# Mutations in a nanobody directed at a Collybiopsis confluens DUF4219 protein

The target was a DUF4219 domain-containing protein from the fungus Collybiopsis confluens, possibly a single domain of it.

Target sequence: MSETMKFAKLSNSNYNDWKSDMQAHLGEHGLWRLVCGKEPMPTKADLVKDWETKAIKAASKIYLAVGQDQKVHIREFLEDPVAMWKKLESVHVSKKPVARFNAYDDLFTISKKEDETLMDLSTRVTEAMAKIKNLRPAKFTVDELDKELEAT

Starting nanobody (VHH, 124 residues): QVQLQESGGGLVQAGDSLRLSCAASGRTVSIGDMGWFRQAPGKEREFVAGITSIGDDTHYADFVKGRFTISRDNVKNTVYLQMNSLKPEDTAVYYCAASRFYREDVTSDGYRYWGQGTQVTVSS

Co-folded model of the target and the binder:
């Protein structure tokens, strides 16, 4: 209870929001520069142990912040937080064309469930829209969209 | 700690192919990036190819010119070098190397673990 994450664990639908929250969490603990690769392992042997302690802490925080279905992606990198971060990025960014099509289909087929309040429906719509935004490429153009649609 | 064992070297003729393998064993921590280097007699050891631990990036020395392909199998902790269209100039001892952690540049320093090497000889 004393160490509950205050944001949703990583799922297939929330990568962009999770990335921002996790980056802020790691930054709060002084770990973000290490995770993003800007604090590499030092060359002086007497500094390496402290750096490795930080790396293991960061890796543990990432591992605990992902949903159970996501742990398979990072299980092999459990002491290497930079590799974990890069792996999660490659998994969630590289599936964009097909995942984006399915996310649009999910949004356009959404309907109110029985026993669901309007607030719950609004939340599901918001989450569906976030999934689409999460799958948008960093440099998005009409030409790139057309190429991706033709490839699928 | 981590031991690297190369295999697949040998004597071949120009134009032939060889596949080198390098298995990592004995570790208690994850293996980072892996690479291949080579050293011909009287020359300095030189980078051949490298691949990140997650497989999202590869890099090849200019002399490779599309003839070699690096790949890895993280389940087996093994890196491969497929060498096609071999030339006599490729004759060297080929070394497998690995880092402890993911690095931004697989060509840079930071390869901590090294294999004993495997001889590749290409006759004309």

The site on the target comprised loop residues Pro40 to Thr43 and Glu76 to Asp80, together with helical Trp51, Glu52, Val82, Ala83, Lys86, Lys87 and Ser90. Numbering is sequential along each chain and follows no antibody scheme.

All structures and binding changes came from computational prediction, not measurement. Each design mutated the best nanobody so far, called the template, and was compared with it.

## Ser30Tyr + Arg100Asn

Ser30 in CDR1 grazed target Glu76, Phe77 and Asp80, while Arg100 in CDR3 formed salt bridges with target Glu52 and Glu79. Predicted binding worsened sharply, and the complex could not be modelled reliably. Lost charge pairing or tyrosine's bulk could have been responsible.

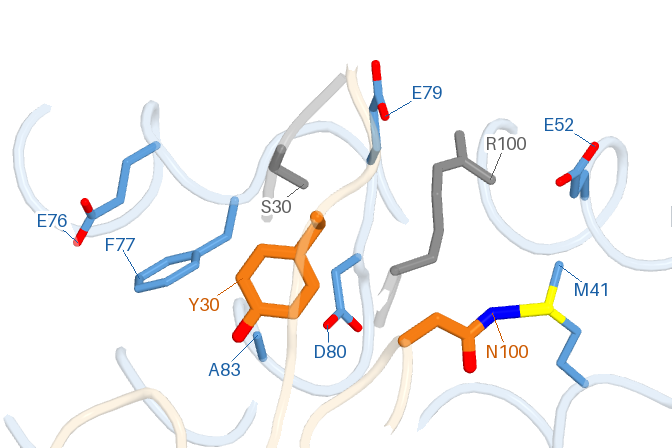
Ser30Tyr + Arg100Asn near target Glu52, Phe77 and Glu79, with old side chains gray, new ones orange and target residues blue. Throughout, dashed lines are the polar contacts of just the one model drawn; the text follows the consensus of the predictions, so the two can differ.

## Ser30Gly + Ile54Val

Ser30 lay at the edge of the interface, and Ile54 in CDR2 rested against target Phe77, Ala83 and Lys86. The pair was predicted to be neutral for binding, and the template was kept. Gly30 made no lasting contact, while Val54 retained isoleucine's partners and added target Lys87. A smaller branched hydrophobe apparently sufficed.

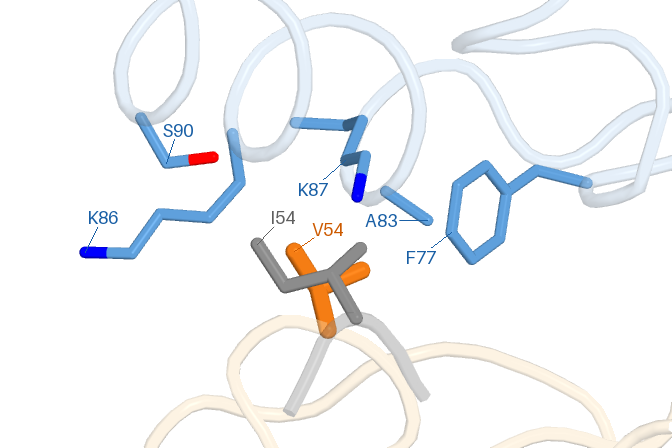
Ile54Val beside target Phe77, Ala83, Lys86 and Lys87.

## Ser30Asn + Ser53Lys

Both serines made only glancing contacts, Ser53 in CDR2 with target Phe77 and Ala83. The variant was predicted to bind far more loosely than the template and had no dependable placement. Either larger side chain may have crowded the surface around target Phe77.

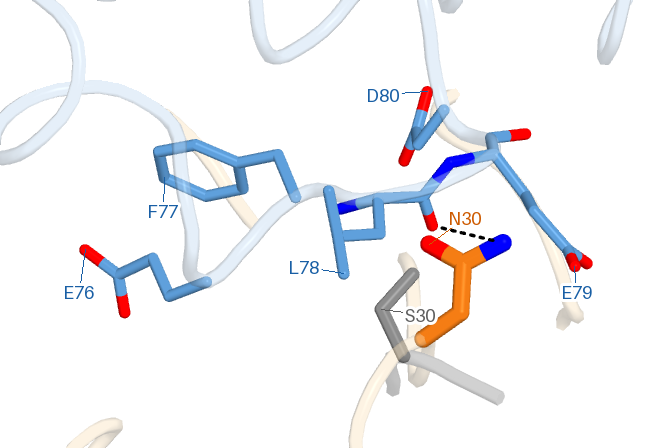
Ser30Asn beside target Glu76, Phe77 and Asp80.

## Arg100His + Phe101Ile

Beside the salt-bridging Arg100, Phe101 lay against target Met41, Trp51, Glu52 and Asp80. These mutations appeared highly detrimental in the model, leaving the binding mode uncertain. Histidine is shorter than arginine and mostly uncharged, and isoleucine lacks a flat ring, so both CDR3 contacts were plausibly weakened.

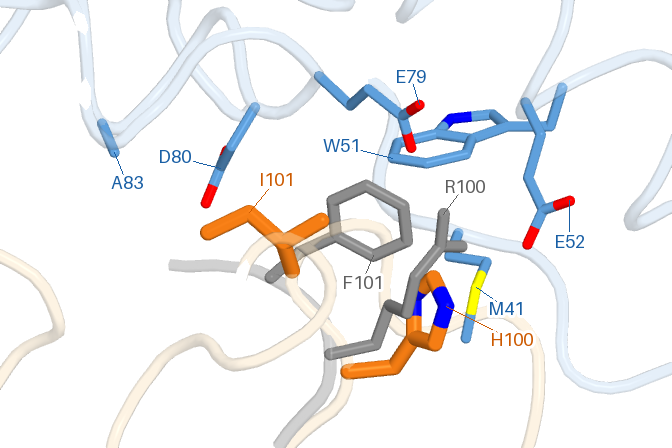
Arg100His + Phe101Ile laid onto the template's pose, near target Met41, Trp51, Glu52 and Glu79.

## Ser30Thr + Gly55Asp

Ser30 touched the target lightly, and Gly55 in CDR2 had no consistent contact. Predicted binding fell steeply, with no reliable complex. The contacts did not explain this, although replacing glycine can strain a turn, and aspartate added negative charge near an acidic site.

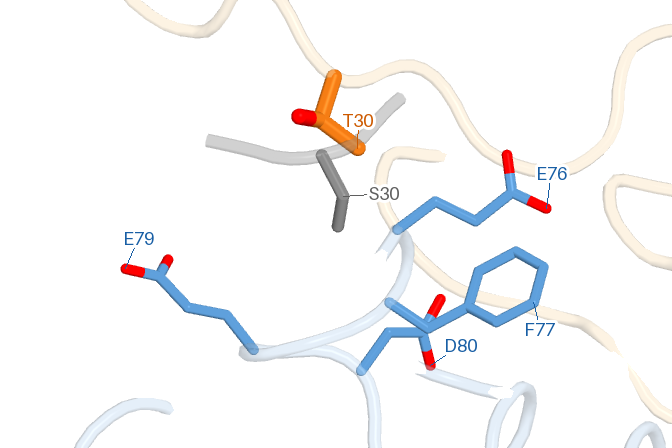
Ser30Thr beside target Glu76, Phe77 and Asp80.

## Ser30Arg + Tyr102Asp

Ser30 was peripheral, whereas Tyr102 in CDR3 lay across target Val82, Ala83 and Lys86 and hydrogen-bonded through its backbone to target Asp80. The pair was predicted to be very harmful to binding, and the nanobody's position became uncertain. Aspartate probably covered the helix poorly and repelled target Asp80, though Arg30 may have contributed.

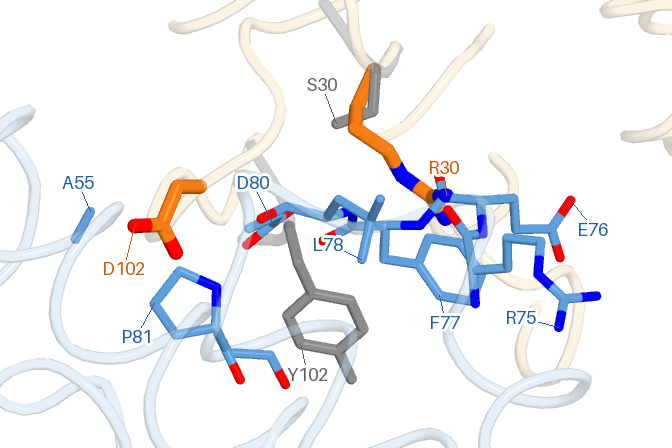
Ser30Arg + Tyr102Asp laid onto the template's pose, near target Phe77, Asp80 and Val82.

## Ile54Val + Phe101Tyr

Ile54 contacted target Phe77, Ala83 and Lys86, and Phe101 the target patch around Met41 and Trp51. This design was predicted to bind more tightly and became the template. Val54 again added target Lys87, while Tyr101 kept the ring's contacts and gained a hydrogen bond to target Glu52. Framework Asn74 also formed one with target Glu76. Since Ile54Val had appeared in a neutral pair, the tyrosine hydroxyl was the likelier source of the gain.

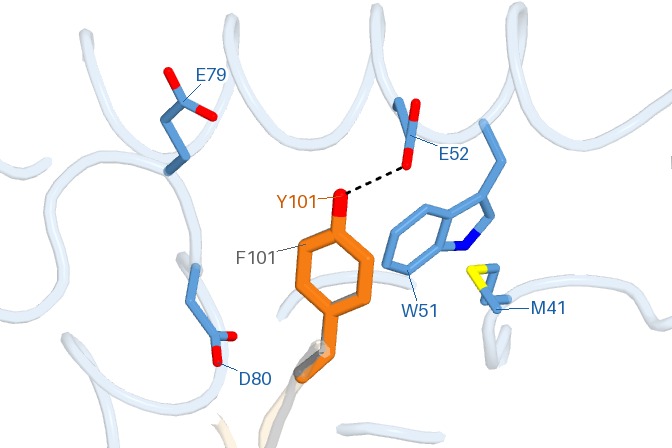
Phe101Tyr beside target Met41, Trp51, Glu52 and Asp80.

## Arg100Thr + Tyr101Val

In the new template, Arg100 paired with target Glu79 alone, and Tyr101 bonded to target Glu52. The mutations appeared severely damaging to modelled binding, and no trustworthy complex emerged. Two short side chains probably could not replace the charge, ring and hydroxyl.

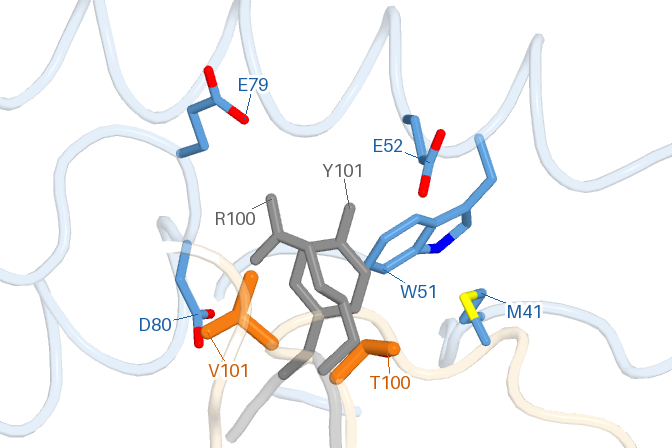
Arg100Thr + Tyr101Val laid onto the template's pose, near target Trp51, Glu52 and Glu79.

## Asp57Glu + Arg100Leu

Asp57 in CDR2 had no persistent contact, while Arg100 bridged to target Glu79. Predicted binding worsened. Neither new residue engaged the target consistently. Because Glu57 conserved the charge, the lost salt bridge was the more plausible cause.

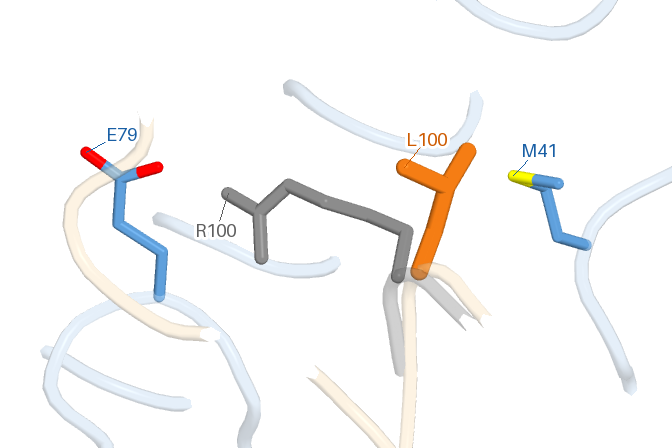
Arg100Leu beside target Met41 and Glu79.

## Val29Ala + Arg112Phe

Val29 in CDR1 leaned on target Glu79, and Arg112 in CDR3 had no regular partner. The pair was predicted to leave binding about unchanged and was not retained. Neither replacement held a contact, and Arg100 switched its salt bridge from target Glu79 to Glu52. The valine contact seemed dispensable.

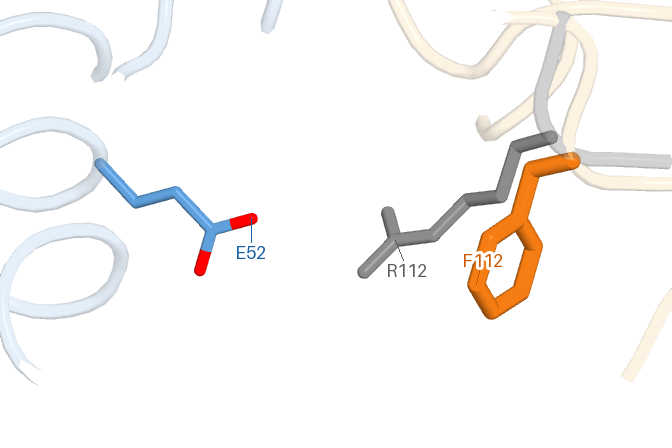
Arg112Phe with target Glu52.

## Arg100His + Tyr101Leu

Arg100 paired with target Glu79, and Tyr101 covered target Met41 and Trp51. The design was expected to bind much more weakly than the template and could not be placed with confidence. Hydrophobicity alone at position 101 seemed insufficient, although the arginine was lost too.

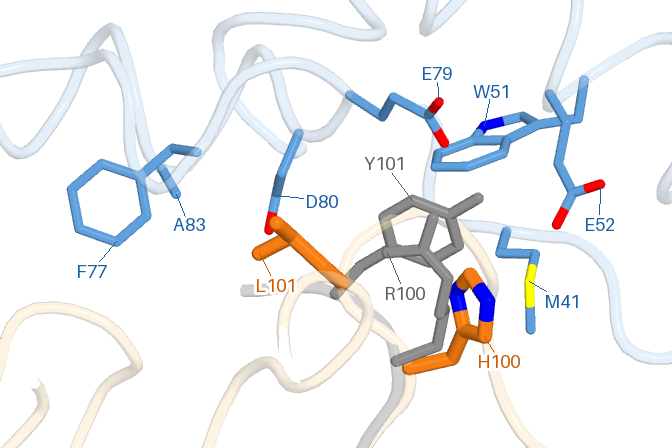
Arg100His + Tyr101Leu laid onto the template's pose, near target Met41, Trp51, Glu52 and Glu79.

## Ser30Ala + Tyr101Ile

Ser30 now brushed only target Glu76, while Tyr101 was extensively engaged. The combination appeared strongly detrimental in the prediction, with no well-defined binding mode. Arg100 was intact and the change at position 30 was small, which pointed toward loss of the aromatic ring.

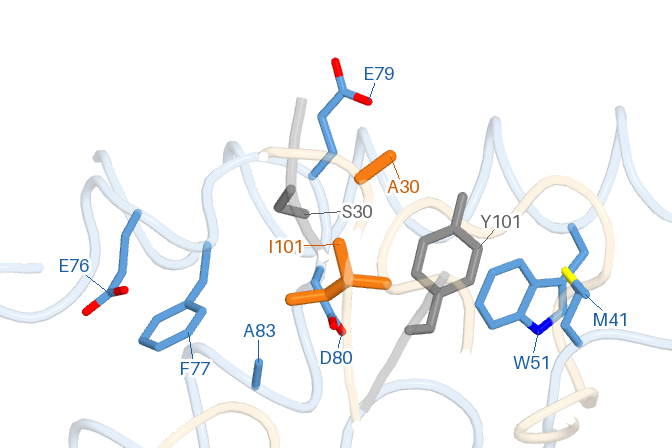
Ser30Ala + Tyr101Ile laid onto the template's pose, near target Met41, Trp51 and Glu76.

## Ser30Glu + Arg112Thr

Ser30 skimmed target Glu76, and Arg112 had no stable contact. Predicted binding dropped markedly. Glu30 lay close to the like-charged target Glu52, and Thr112 found no partner. Arg100 left target Glu79 for Glu52 and Met41. Both mutations made the nanobody more negative, which probably suited this acidic surface poorly.

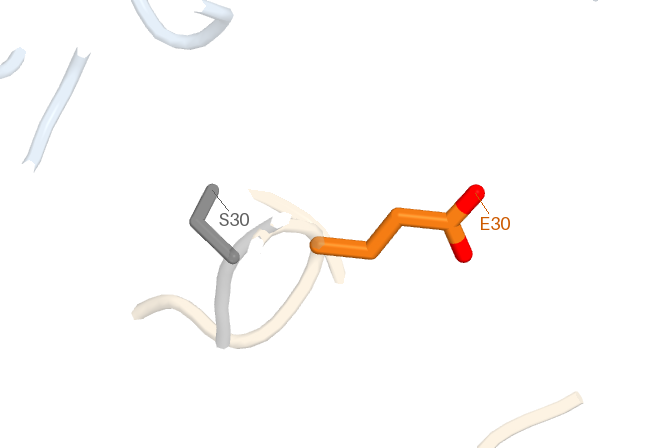
Ser30Glu with the template laid onto the variant's pose and no target residue close enough to draw.

## Val54Gln + Arg100Glu

Val54 sat against target Phe77, Ala83, Lys86 and Lys87, and Arg100 paired with target Glu79. The mutations were predicted to impair binding greatly, and the model settled on no reliable arrangement. Charge reversal likely turned attraction into repulsion, while glutamine put a polar group on a hydrophobic patch.

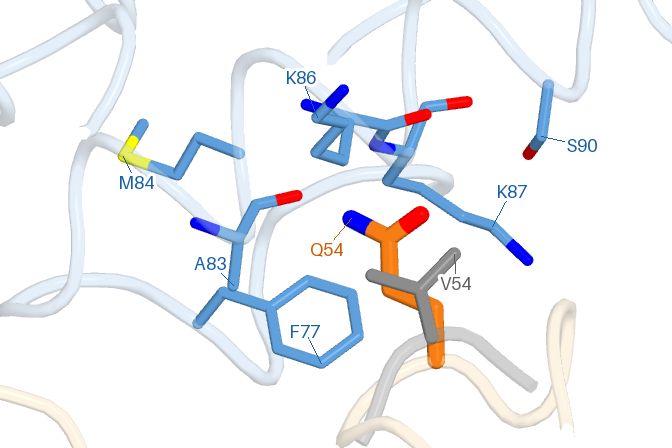
Val54Gln laid onto the template's pose, beside target Phe77, Ala83, Lys86 and Lys87.

## Asp33Asn + Asp57Glu

Neither Asp33 in CDR1 nor Asp57 in CDR2 contacted the target consistently. The variant was predicted to bind more tightly and became the template. The new residues also stayed out of contact, but Ser30 and Ser53 settled against target Phe77, and Ser30 hydrogen-bonded to the backbone of target Leu78. Arg100 exchanged its salt bridge for a hydrogen bond to that backbone. The effect seemed indirect, perhaps from removing a negative charge or adjusting the loops, and neither mutation was tested alone.

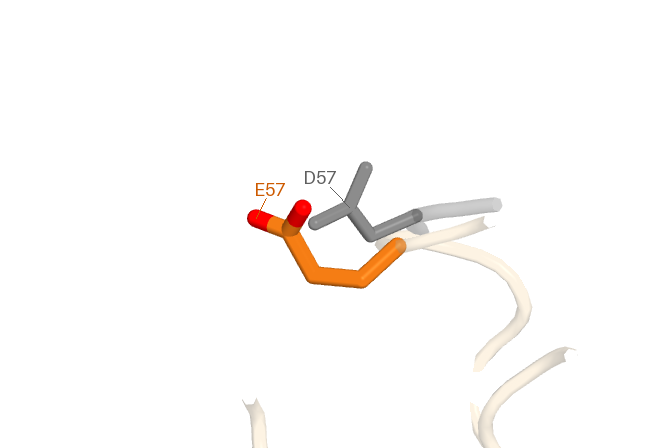
Asp57Glu, with no target residue close enough to draw.

## Arg100Ser + Tyr102Leu

Arg100 bonded to the backbone of target Leu78, and Tyr102 covered target Val82, Ala83 and Lys86. The pair appeared very unfavorable for modelled binding and gave no credible complex. Serine probably lacked the reach, and leucine the broad ring surface, to preserve these contacts.

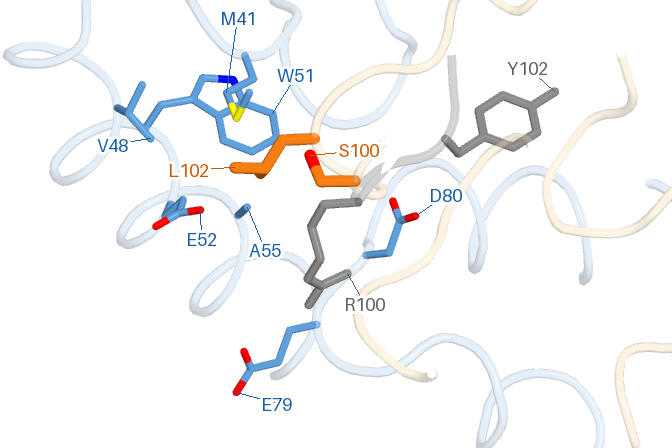
Arg100Ser + Tyr102Leu laid onto the template's pose, near target Met41, Glu79 and Asp80.

## Val54Asp + Arg103Ser

Val54 occupied the patch at target Phe77 and Ala83, and Arg103 in CDR3 hydrogen-bonded to the backbone of target Met41. Predicted binding deteriorated greatly, leaving the pose unresolved. Despite the nearby target lysines, burying aspartate was probably costly, and serine may have been too short to keep the hydrogen bond.

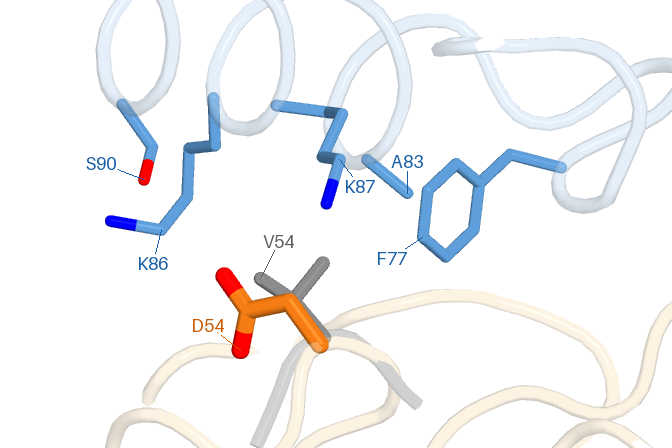
Val54Asp beside target Phe77, Ala83, Lys86 and Lys87.

## Tyr101Trp + Arg112Trp

Tyr101 bonded to target Glu52, and Arg112 now rested on target Met41. The pair was predicted to be strongly detrimental to binding. Trp101 kept tyrosine's neighbors but hydrogen-bonded to the backbone of target Glu79 instead of to Glu52, while Trp112 contacted target Met41 and Val48. The altered bond, added bulk or lost positive charge may have outweighed the extra contact.

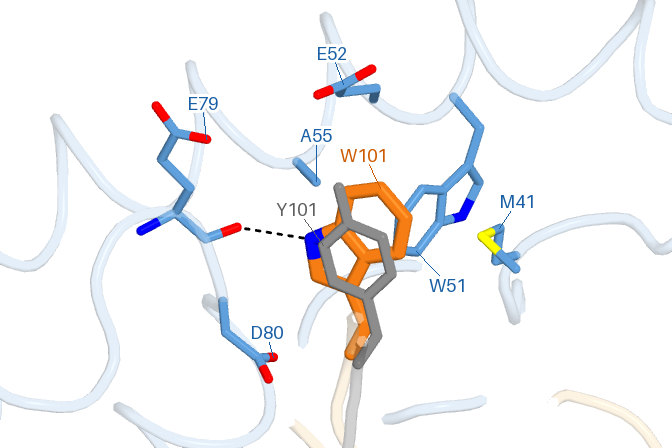
Tyr101Trp beside target Met41, Trp51, Glu52 and Glu79.

## Final design and target preferences

The best design carried Asp33Asn + Ile54Val + Asp57Glu + Phe101Tyr. It had a confidently modelled interface and was predicted to bind far better than the starting nanobody.

Final sequence: QVQLQESGGGLVQAGDSLRLSCAASGRTVSIGNMGWFRQAPGKEREFVAGITSVGDETHYADFVKGRFTISRDNVKNTVYLQMNSLKPEDTAVYYCAASRYYREDVTSDGYRYWGQGTQVTVSS

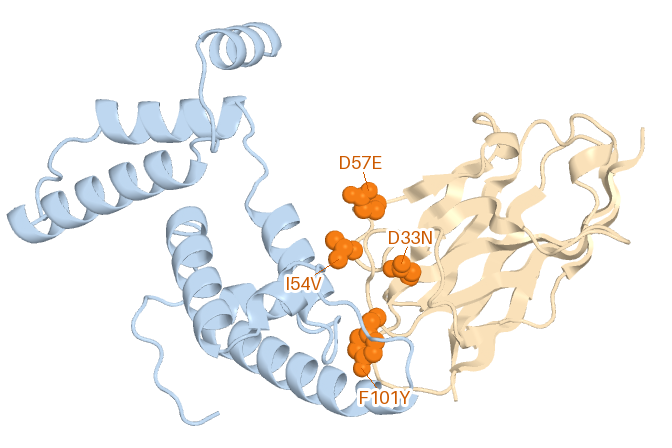
The whole final complex, with the target pale blue, the nanobody pale orange and side chains differing from the start as orange spheres.

Because mutations came in pairs, preferences at single positions remained inferences. The predictions favored a CDR3 core of Arg100, Tyr101 and Tyr102. Position 101 suited an aromatic ring against target Met41 and Trp51, ideally with a hydroxyl for target Glu52, and Tyr102 covered the target helix at Val82, Ala83 and Lys86. Every design replacing Arg100 fared worse, although its partner varied, suggesting a need for a long, positively charged hydrogen-bond donor.

Around target Phe77, the predictions favored valine or isoleucine at nanobody position 54 and small residues at 30 and 53. Asn74 supported the interface at target Glu76, as did Arg103 and Arg112 at target Met41. Away from direct contact, Asn33 and Glu57 were favored together. The predictions argued against aliphatic residues at 101, replacement of Tyr102, polar residues at 54, and added bulk or negative charge facing this largely acidic site.